Researcher: The binder covers a long, largely helical surface of a DUF2730 domain-containing protein from Cellvibrio, where leucines and valines lie among polar and charged side chains.

The target: MNIEEIKFGLGTVQWLVMAAIGIYAWVVRRGSASRTESEEKFAELEAQVLAVRERLVALEAEVKNMPTELSVRELIAQLASLKAYQEGNKQQLNTMQHTVNRINDFLLNQR

The starting design, a 71-residue minibinder: SDEEERLEKIKKRLREQLEEQGRSLDRAEEKAKRIESSTDDPGMKKVIKRLFEIIKELRENKDKIEEQVNN

Modelled complex:
Amino acid sequence: MNIEEIKFGLGTVQWLVMAAIGIYAWVVRRGSASRTESEEKFAELEAQVLAVRERLVALEAEVKNMPTELSVRELIAQLASLKAYQEGNKQQLNTMQHTVNRINDFLLNQR
Amino acid sequence: SDEEERLEKIKKRLREQLEEQGRSLDRAEEKAKRIESSTDDPGMKKVIKRLFEIIKELRENKDKIEEQVNN
Repeated sequence: MNIEEIKFGLGTVQWLVMAAIGIYAWVVRRGSASRTESEEKFAELEAQVLAVRERLVALEAEVKNMPTELSVRELIAQLASLKAYQEGNKQQLNTMQHTVNRINDFLLNQR
Repeated sequence: SDEEERLEKIKKRLREQLEEQGRSLDRAEEKAKRIESSTDDPGMKKVIKRLFEIIKELRENKDKIEEQVNN
């Protein structure tokens, strides 16, 4: 699961939690069975929603503060480029060796 | 002769490229060290350890090519 999927999932959960709170508050208010008990339950739920909201915000900030993944990908790309240059250098070295061999063959065959 | 002149040009270009690769490897190693010190994630630390191994391999390759150019 990548970071973008986590962000979308958190947004969906937050929306569902807010909707559930709205429905619950509406039902409790219509019921009016016990005002003191209903007020305590609503305050507890509100505190739970605020705590969840704070955790979601902290998680979003933590995801934004993961610059090391992007930095690592850039470093991997730099190393891949260096490896490709070395493969080219090996080809140049092979050409150099063939040139040396031709020079040696010429010198040995001048007789 | 033309062949000996071509050989010298190839050697000069290779030496210059290998010197630049050495500097690039030094910069890559410094970057990897900064990333290592900035993370506590065990998965990221494993990735960085592999990157250090790759940097070491590339430096060994550079040294081998450099030795053959000079010999």

How does it sit?

Modeller: Its helices 1 and 2 lie along the target, touching a stretch from the target's Thr68 to Ile103. All the structures here are computed, and each verdict on binding is a prediction from the modelled interface, not a measurement.

Researcher: Each round edits the incumbent, the best design so far. What does L14Y, in helix 1, do?

Modeller: Predicted binding is much weaker. The binder's Leu14 rests against the target's Asn89 and Gln92, and with tyrosine the complex cannot be modelled reliably. A rigid ring may be too bulky there, though that is an inference.

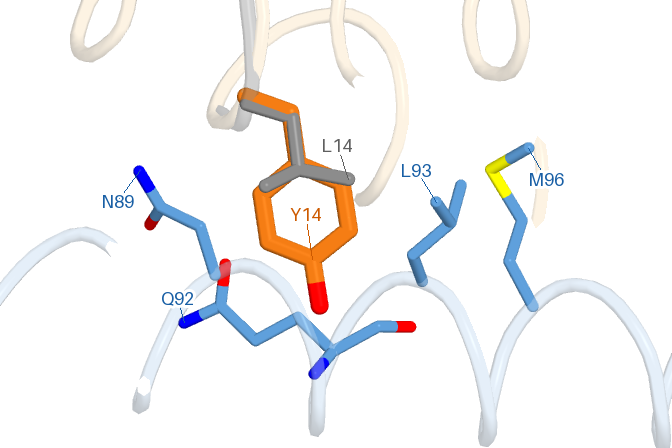
L14Y near the target's Asn89, Gln92, Leu93 and Met96, with the old side chain gray, the new one orange and target residues blue. Only one of the repeated predictions is pictured each time, with dashes for its possible hydrogen bonds; the text goes by what most predictions agree on, which may be fewer bonds.

Researcher: And Q21N+Q68M, one edit in each helix?

Modeller: Computed binding stays about level, so the incumbent stands. The binder's Asn21 keeps the hydrogen bond to the target's Gln86 but leans on Tyr85 instead of Leu82. Its Met68 keeps the target's Leu93 and also reaches Lys41 and Phe42. The added contacts bring no net gain.

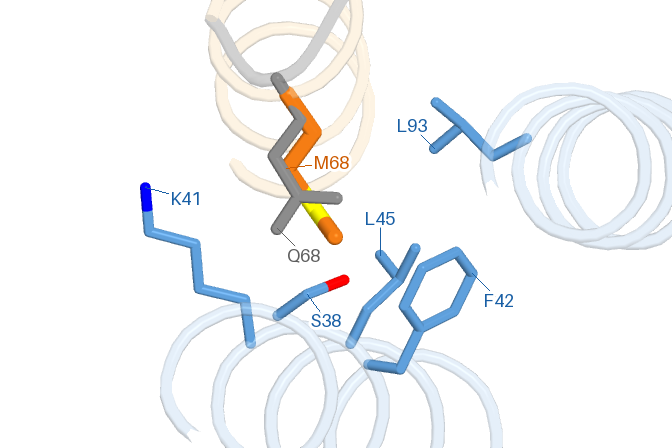
Q68M with the target's Ser38, Lys41, Phe42, Leu45 and Leu93.

Researcher: What about I54V, in helix 2?

Modeller: The prediction is essentially unchanged, and the edit is not kept. Valine, a carbon shorter, still meets the target's Leu79 and also touches Leu56. Either branched, nonpolar side chain seems to suit these leucines.

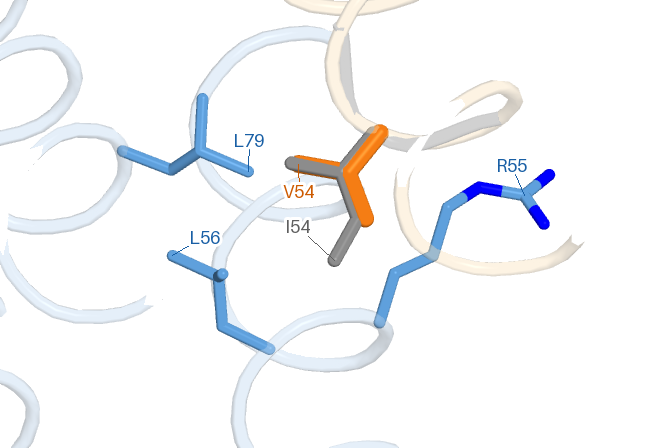
I54V beside the target's Arg55, Leu56 and Leu79.

Researcher: How does L58S fare, a turn further along?

Modeller: It comes out far behind in the prediction. The binder's Leu58 nestles against the target's Leu79, Leu82 and Lys83, with a backbone hydrogen bond to Gln86. The serine variant has no dependable placement, plausibly because a small polar group cannot fill the leucine's space.

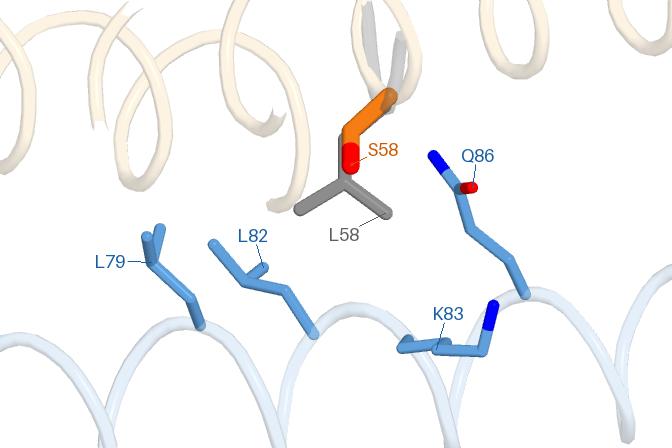
L58S among the target's Leu79, Leu82, Lys83 and Gln86.

Researcher: What happens with L7I+K62R?

Modeller: Predicted binding hardly moves, so neither edit stays. The binder's Leu7 touches the target's Met96, Thr99 and Val100, while isoleucine retains only Met96. Binder position 62 just grazes the target's Gln86 as either lysine or arginine. Both swaps preserve the side chain's character, which may explain the tolerance.

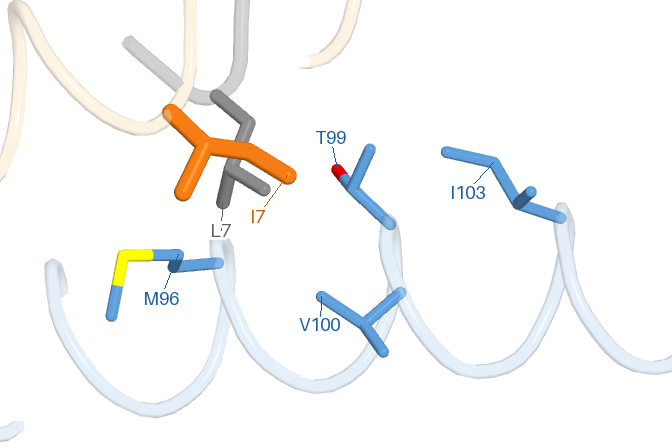
L7I with the target's Met96, Thr99, Val100 and Ile103.

Researcher: And I35V, in helix 1?

Modeller: It ties with the incumbent in the prediction and is set aside. The binder's Ile35 lies against the target's Ser71 and Val72, whereas valine meets Thr68. The binder's Lys31 and Thr39 pick up the target's Leu75 and Thr68 respectively, perhaps compensating.

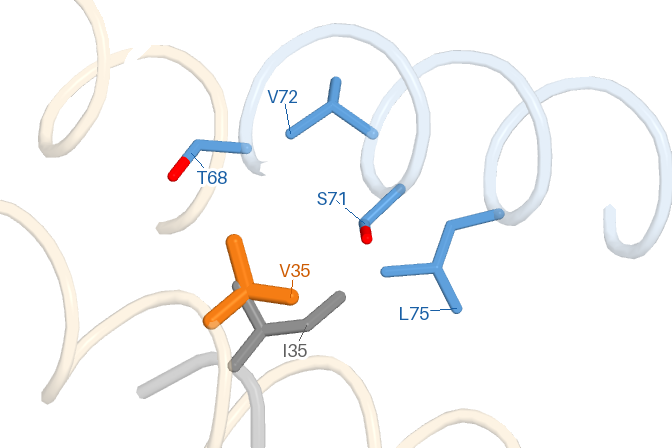
I35V near the target's Thr68, Ser71, Val72 and Leu75.

Researcher: What does L58N do?

Modeller: Computed binding goes down sharply, and the binder's position becomes uncertain. Asparagine is close to leucine in size, but would bring a polar amide up to the target's Leu79 and Leu82. Together with serine, it suggests that nonpolar character matters here.

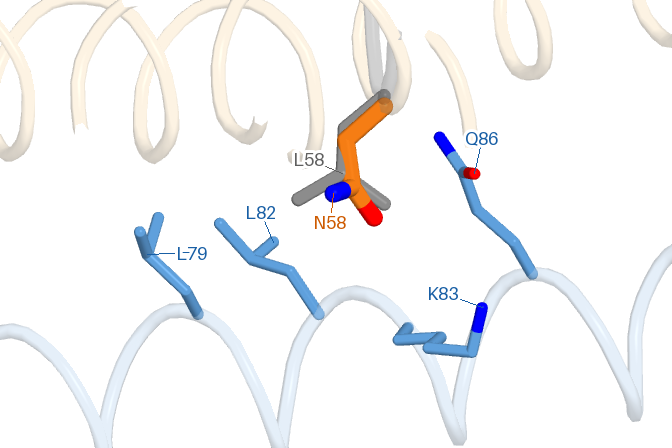
L58N facing the target's Leu79, Leu82, Lys83 and Gln86.

Researcher: How about Q21F, in helix 1?

Modeller: Predicted binding is much stronger, and this becomes the incumbent. The binder's Gln21 touched the target's Leu82 and hydrogen-bonded to Gln86. Phenylalanine gives up that bond and lies against Leu82, Tyr85 and Gln86. Covering a leucine and an aromatic ring with a broad nonpolar face is probably worth more.

The surroundings shift too. The binder's Gln17 gains contact and a backbone hydrogen bond with the target's Tyr85, and its Leu14 reaches Leu93. Its Ser24 and Leu25 leave the target's Leu82, and its Leu58 leaves Leu79.

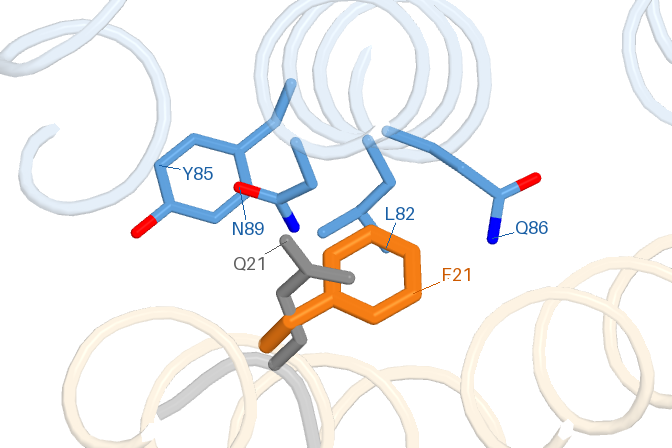
Q21F with the target's Leu82, Tyr85, Gln86 and Asn89.

Researcher: With Phe21 in the binder, what does Q17Y+R50H do?

Modeller: The pair falls far behind in the prediction, with no trustworthy model of the complex. Besides meeting the target's Tyr85, the binder's Gln17 hydrogen-bonds to Gln92. Its Arg50 lies on the target's Leu59 and forms a salt bridge with Glu62. Tyrosine may crowd the first site, and histidine, shorter and mostly neutral, may lose the bridge. Either could be responsible.

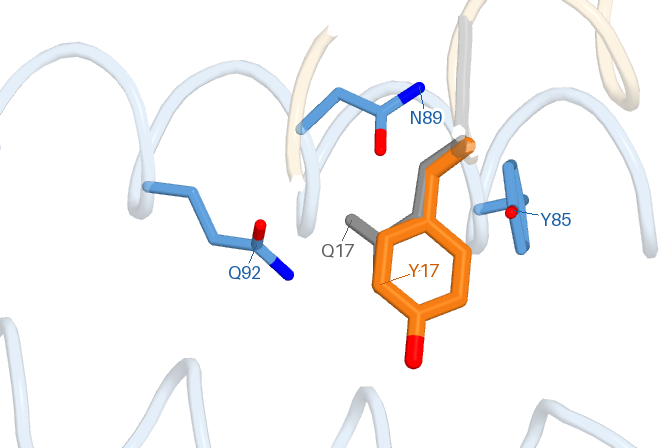
Q17Y beside the target's Tyr85, Asn89 and Gln92.

Researcher: And L7A+I54M?

Modeller: Computed binding drops steeply, leaving the docking unresolved. In the incumbent, Leu7 covers the target's Thr99, Val100 and Ile103, and Ile54 meets Arg55, Leu56 and Leu79. Alanine removes most of one nonpolar side chain, while methionine makes the other longer and more flexible. Their effects cannot be separated.

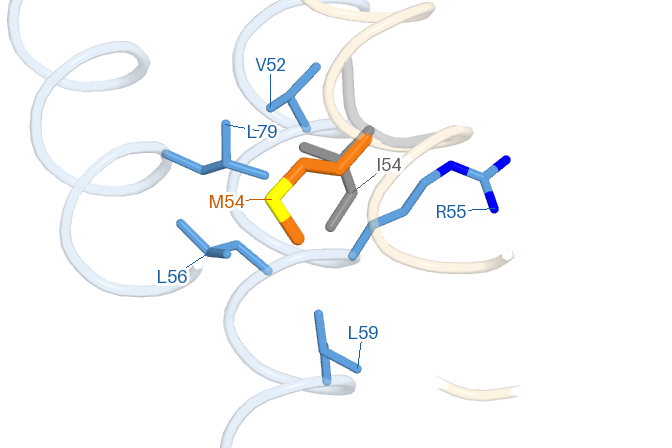
I54M among the target's Val52, Arg55, Leu56, Leu59 and Leu79.

Researcher: What comes of L58V?

Modeller: Much weaker predicted binding, and no reliable placement. The incumbent's Leu58 now sits against the target's Val52 and Gln86. Valine is nonpolar too, but shorter and less favorable in a helix, so being hydrophobic is apparently not enough.

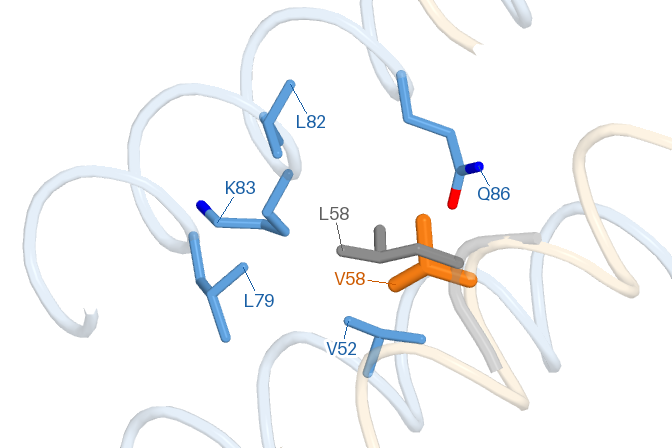
L58V with the target's Val52, Leu79, Leu82, Lys83 and Gln86.

Researcher: How does Q17V+I54M compare?

Modeller: It trails by a wide margin in the prediction, again without a settled complex. Valine at binder position 17 cannot make a side-chain hydrogen bond to the target's Gln92. Methionine at binder position 54 has now appeared in two losing pairs, which is suspicious, but it is never seen alone.

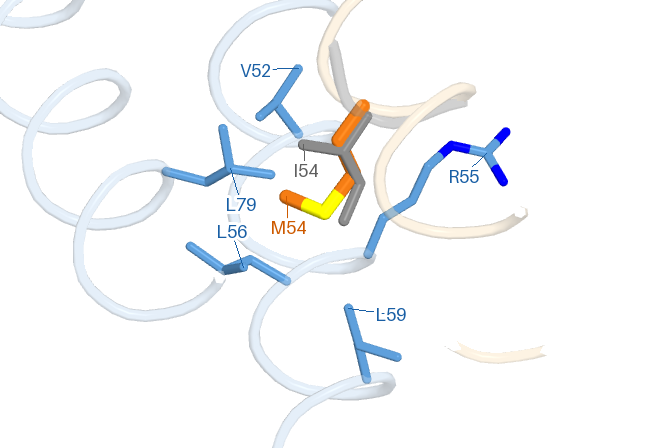
I54M near the target's Val52, Arg55, Leu56, Leu59 and Leu79.

Researcher: What about Q17D+I65M?

Modeller: Computed binding goes up, and both edits join Q21F in the incumbent. The binder's Asp17 preserves glutamine's contacts, including the hydrogen bonds to the target's Tyr85 and Gln92. Its Met65 keeps the target's Leu45 and Asn89, leaves Leu93, and reaches Gln86 and Lys90. A flexible chain may fit well along those polar residues' carbon stems, but the credit belongs to the pair. The gain comes despite a lost salt bridge between the binder's Lys46 and the target's Glu62.

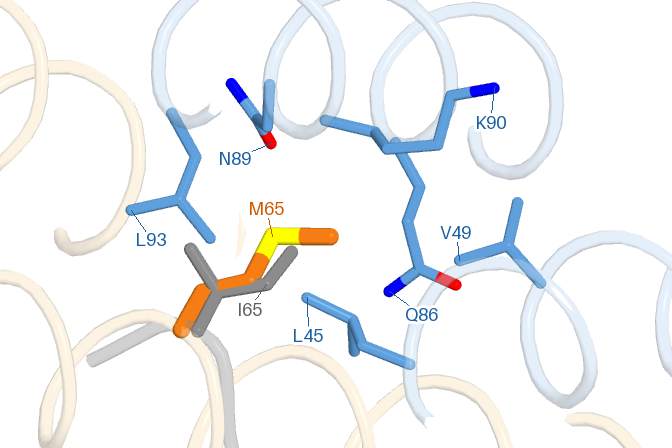
I65M with the target's Leu45, Val49, Gln86, Asn89, Lys90 and Leu93.

Researcher: And R6E+M44N?

Modeller: Predicted binding is far weaker. At binder position 6, glutamate turns a like-charge encounter with the target's Arg102 into a salt bridge. However, the binder's Met44 lay against the target's Thr68 and Val72, and asparagine only brushes Pro67 and Glu69. That lost packing is the likelier cause, though neither edit is isolated.

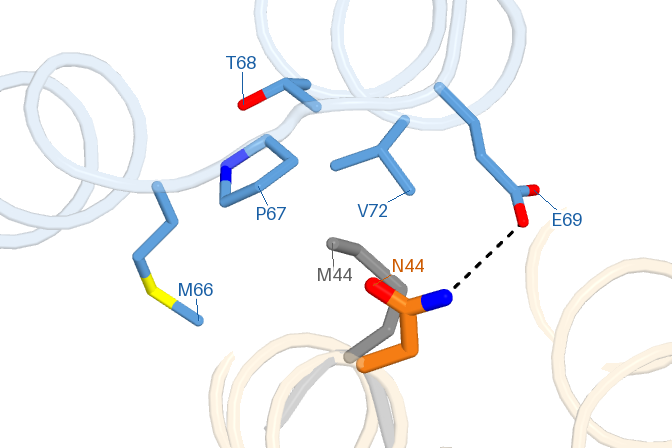
M44N beside the target's Met66, Pro67, Thr68, Glu69 and Val72.

Researcher: What does L58E do?

Modeller: Computed binding goes down a long way, and the model cannot place the binder with any certainty. Glutamate would put a charge where leucine meets the target's Val52. Burying it is probably costly, even with the target's Lys83 nearby.

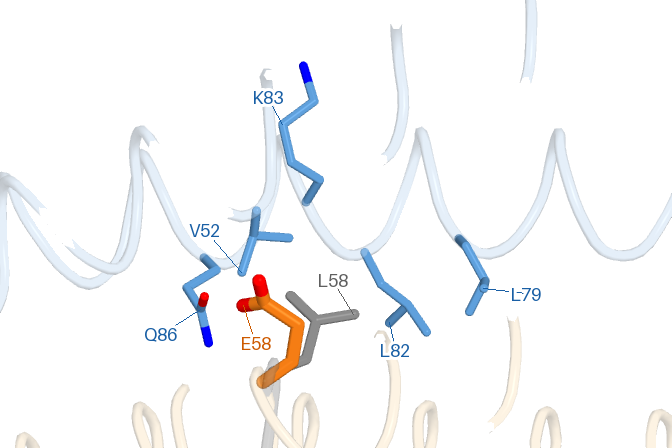
L58E among the target's Val52, Leu79, Leu82, Lys83 and Gln86.

Researcher: How about G43S+L58F?

Modeller: It lands far behind in the prediction. Binder position 43 only skims the target's Met66 either way. The binder's Phe58 touches the target's Val52, Leu82, Lys83 and Gln86, but the backbone hydrogen bond to Gln86 disappears. The binder's Asp17 also loses its packing against the target's Tyr85, and its Met65 leaves Gln86. The ring may wedge the helices apart, though a cost from serine cannot be excluded.

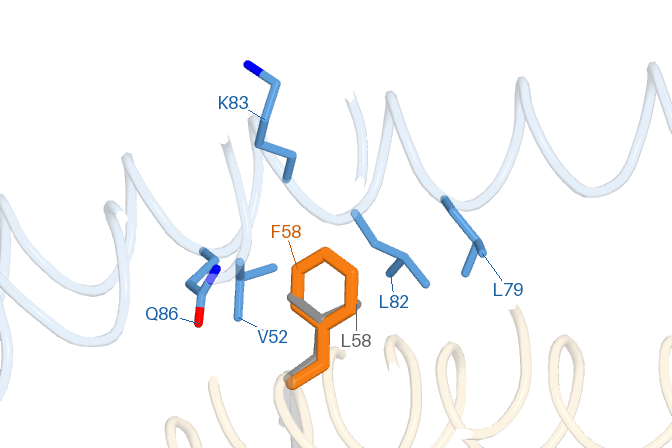
L58F with the target's Val52, Leu79, Leu82, Lys83 and Gln86.

Researcher: And E3D+I10Q, early in helix 1?

Modeller: Predicted binding is weaker, so the incumbent holds. The binder's Asp3 keeps the salt bridge to the target's Arg102 and the contact with Ile103. Its Gln10 still touches the target's Met96 and adds a hydrogen bond to Thr99. The contacts don't explain the decline.

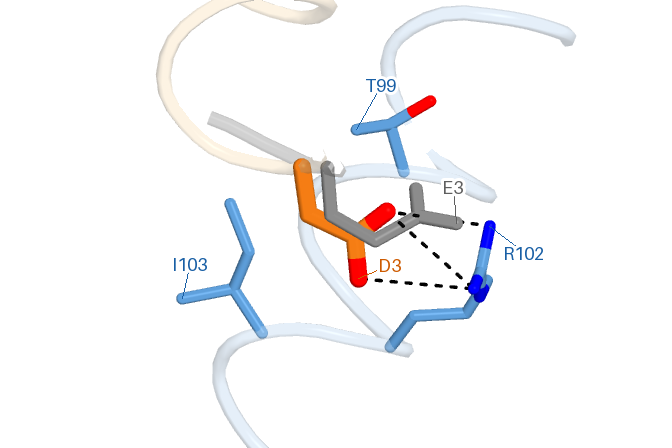
E3D near the target's Thr99, Arg102 and Ile103.

Researcher: Which design is best overall?

Modeller: The one carrying Q17D+Q21F+I65M, whose predicted binding is much stronger than the start's and whose interface is modelled with confidence.

Its sequence: SDEEERLEKIKKRLREDLEEFGRSLDRAEEKAKRIESSTDDPGMKKVIKRLFEIIKELRENKDKMEEQVNN

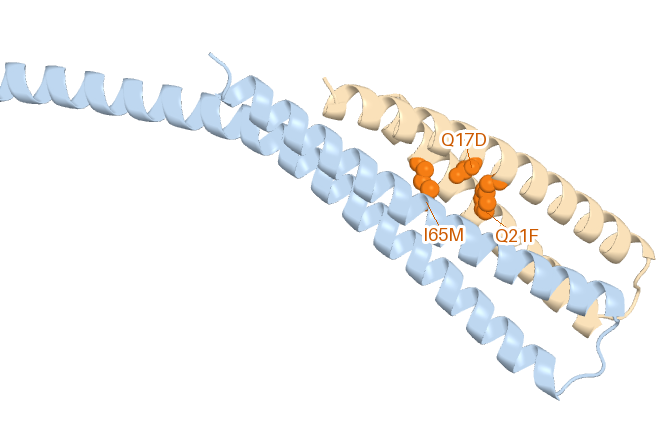
The whole final complex, with the target pale blue, the binder pale orange and side chains that differ from the start as orange spheres.

Researcher: So what does this target want from a binder?

Modeller: The predictions favor close-fitting nonpolar side chains around the target's Leu82, Tyr85 and Gln86. The clearest cases are the binder's Phe21, the only lone edit to bring a gain, and Leu58, where every smaller, polar, charged or aromatic replacement tried belongs to a much poorer design. Leucine is also preferred to tyrosine at binder position 14, and isoleucine or valine serves at 35 and 54.

Paired edits give less certain support to a polar hydrogen-bonding residue at binder position 17, methionine at 44 and 65, leucine or isoleucine at 7, and keeping Arg50 opposite the target's Glu62. The predictions argue against adding rings indiscriminately, and against giving up nonpolar side chains at the interface on the assumption that a new salt bridge or hydrogen bond will make up for them.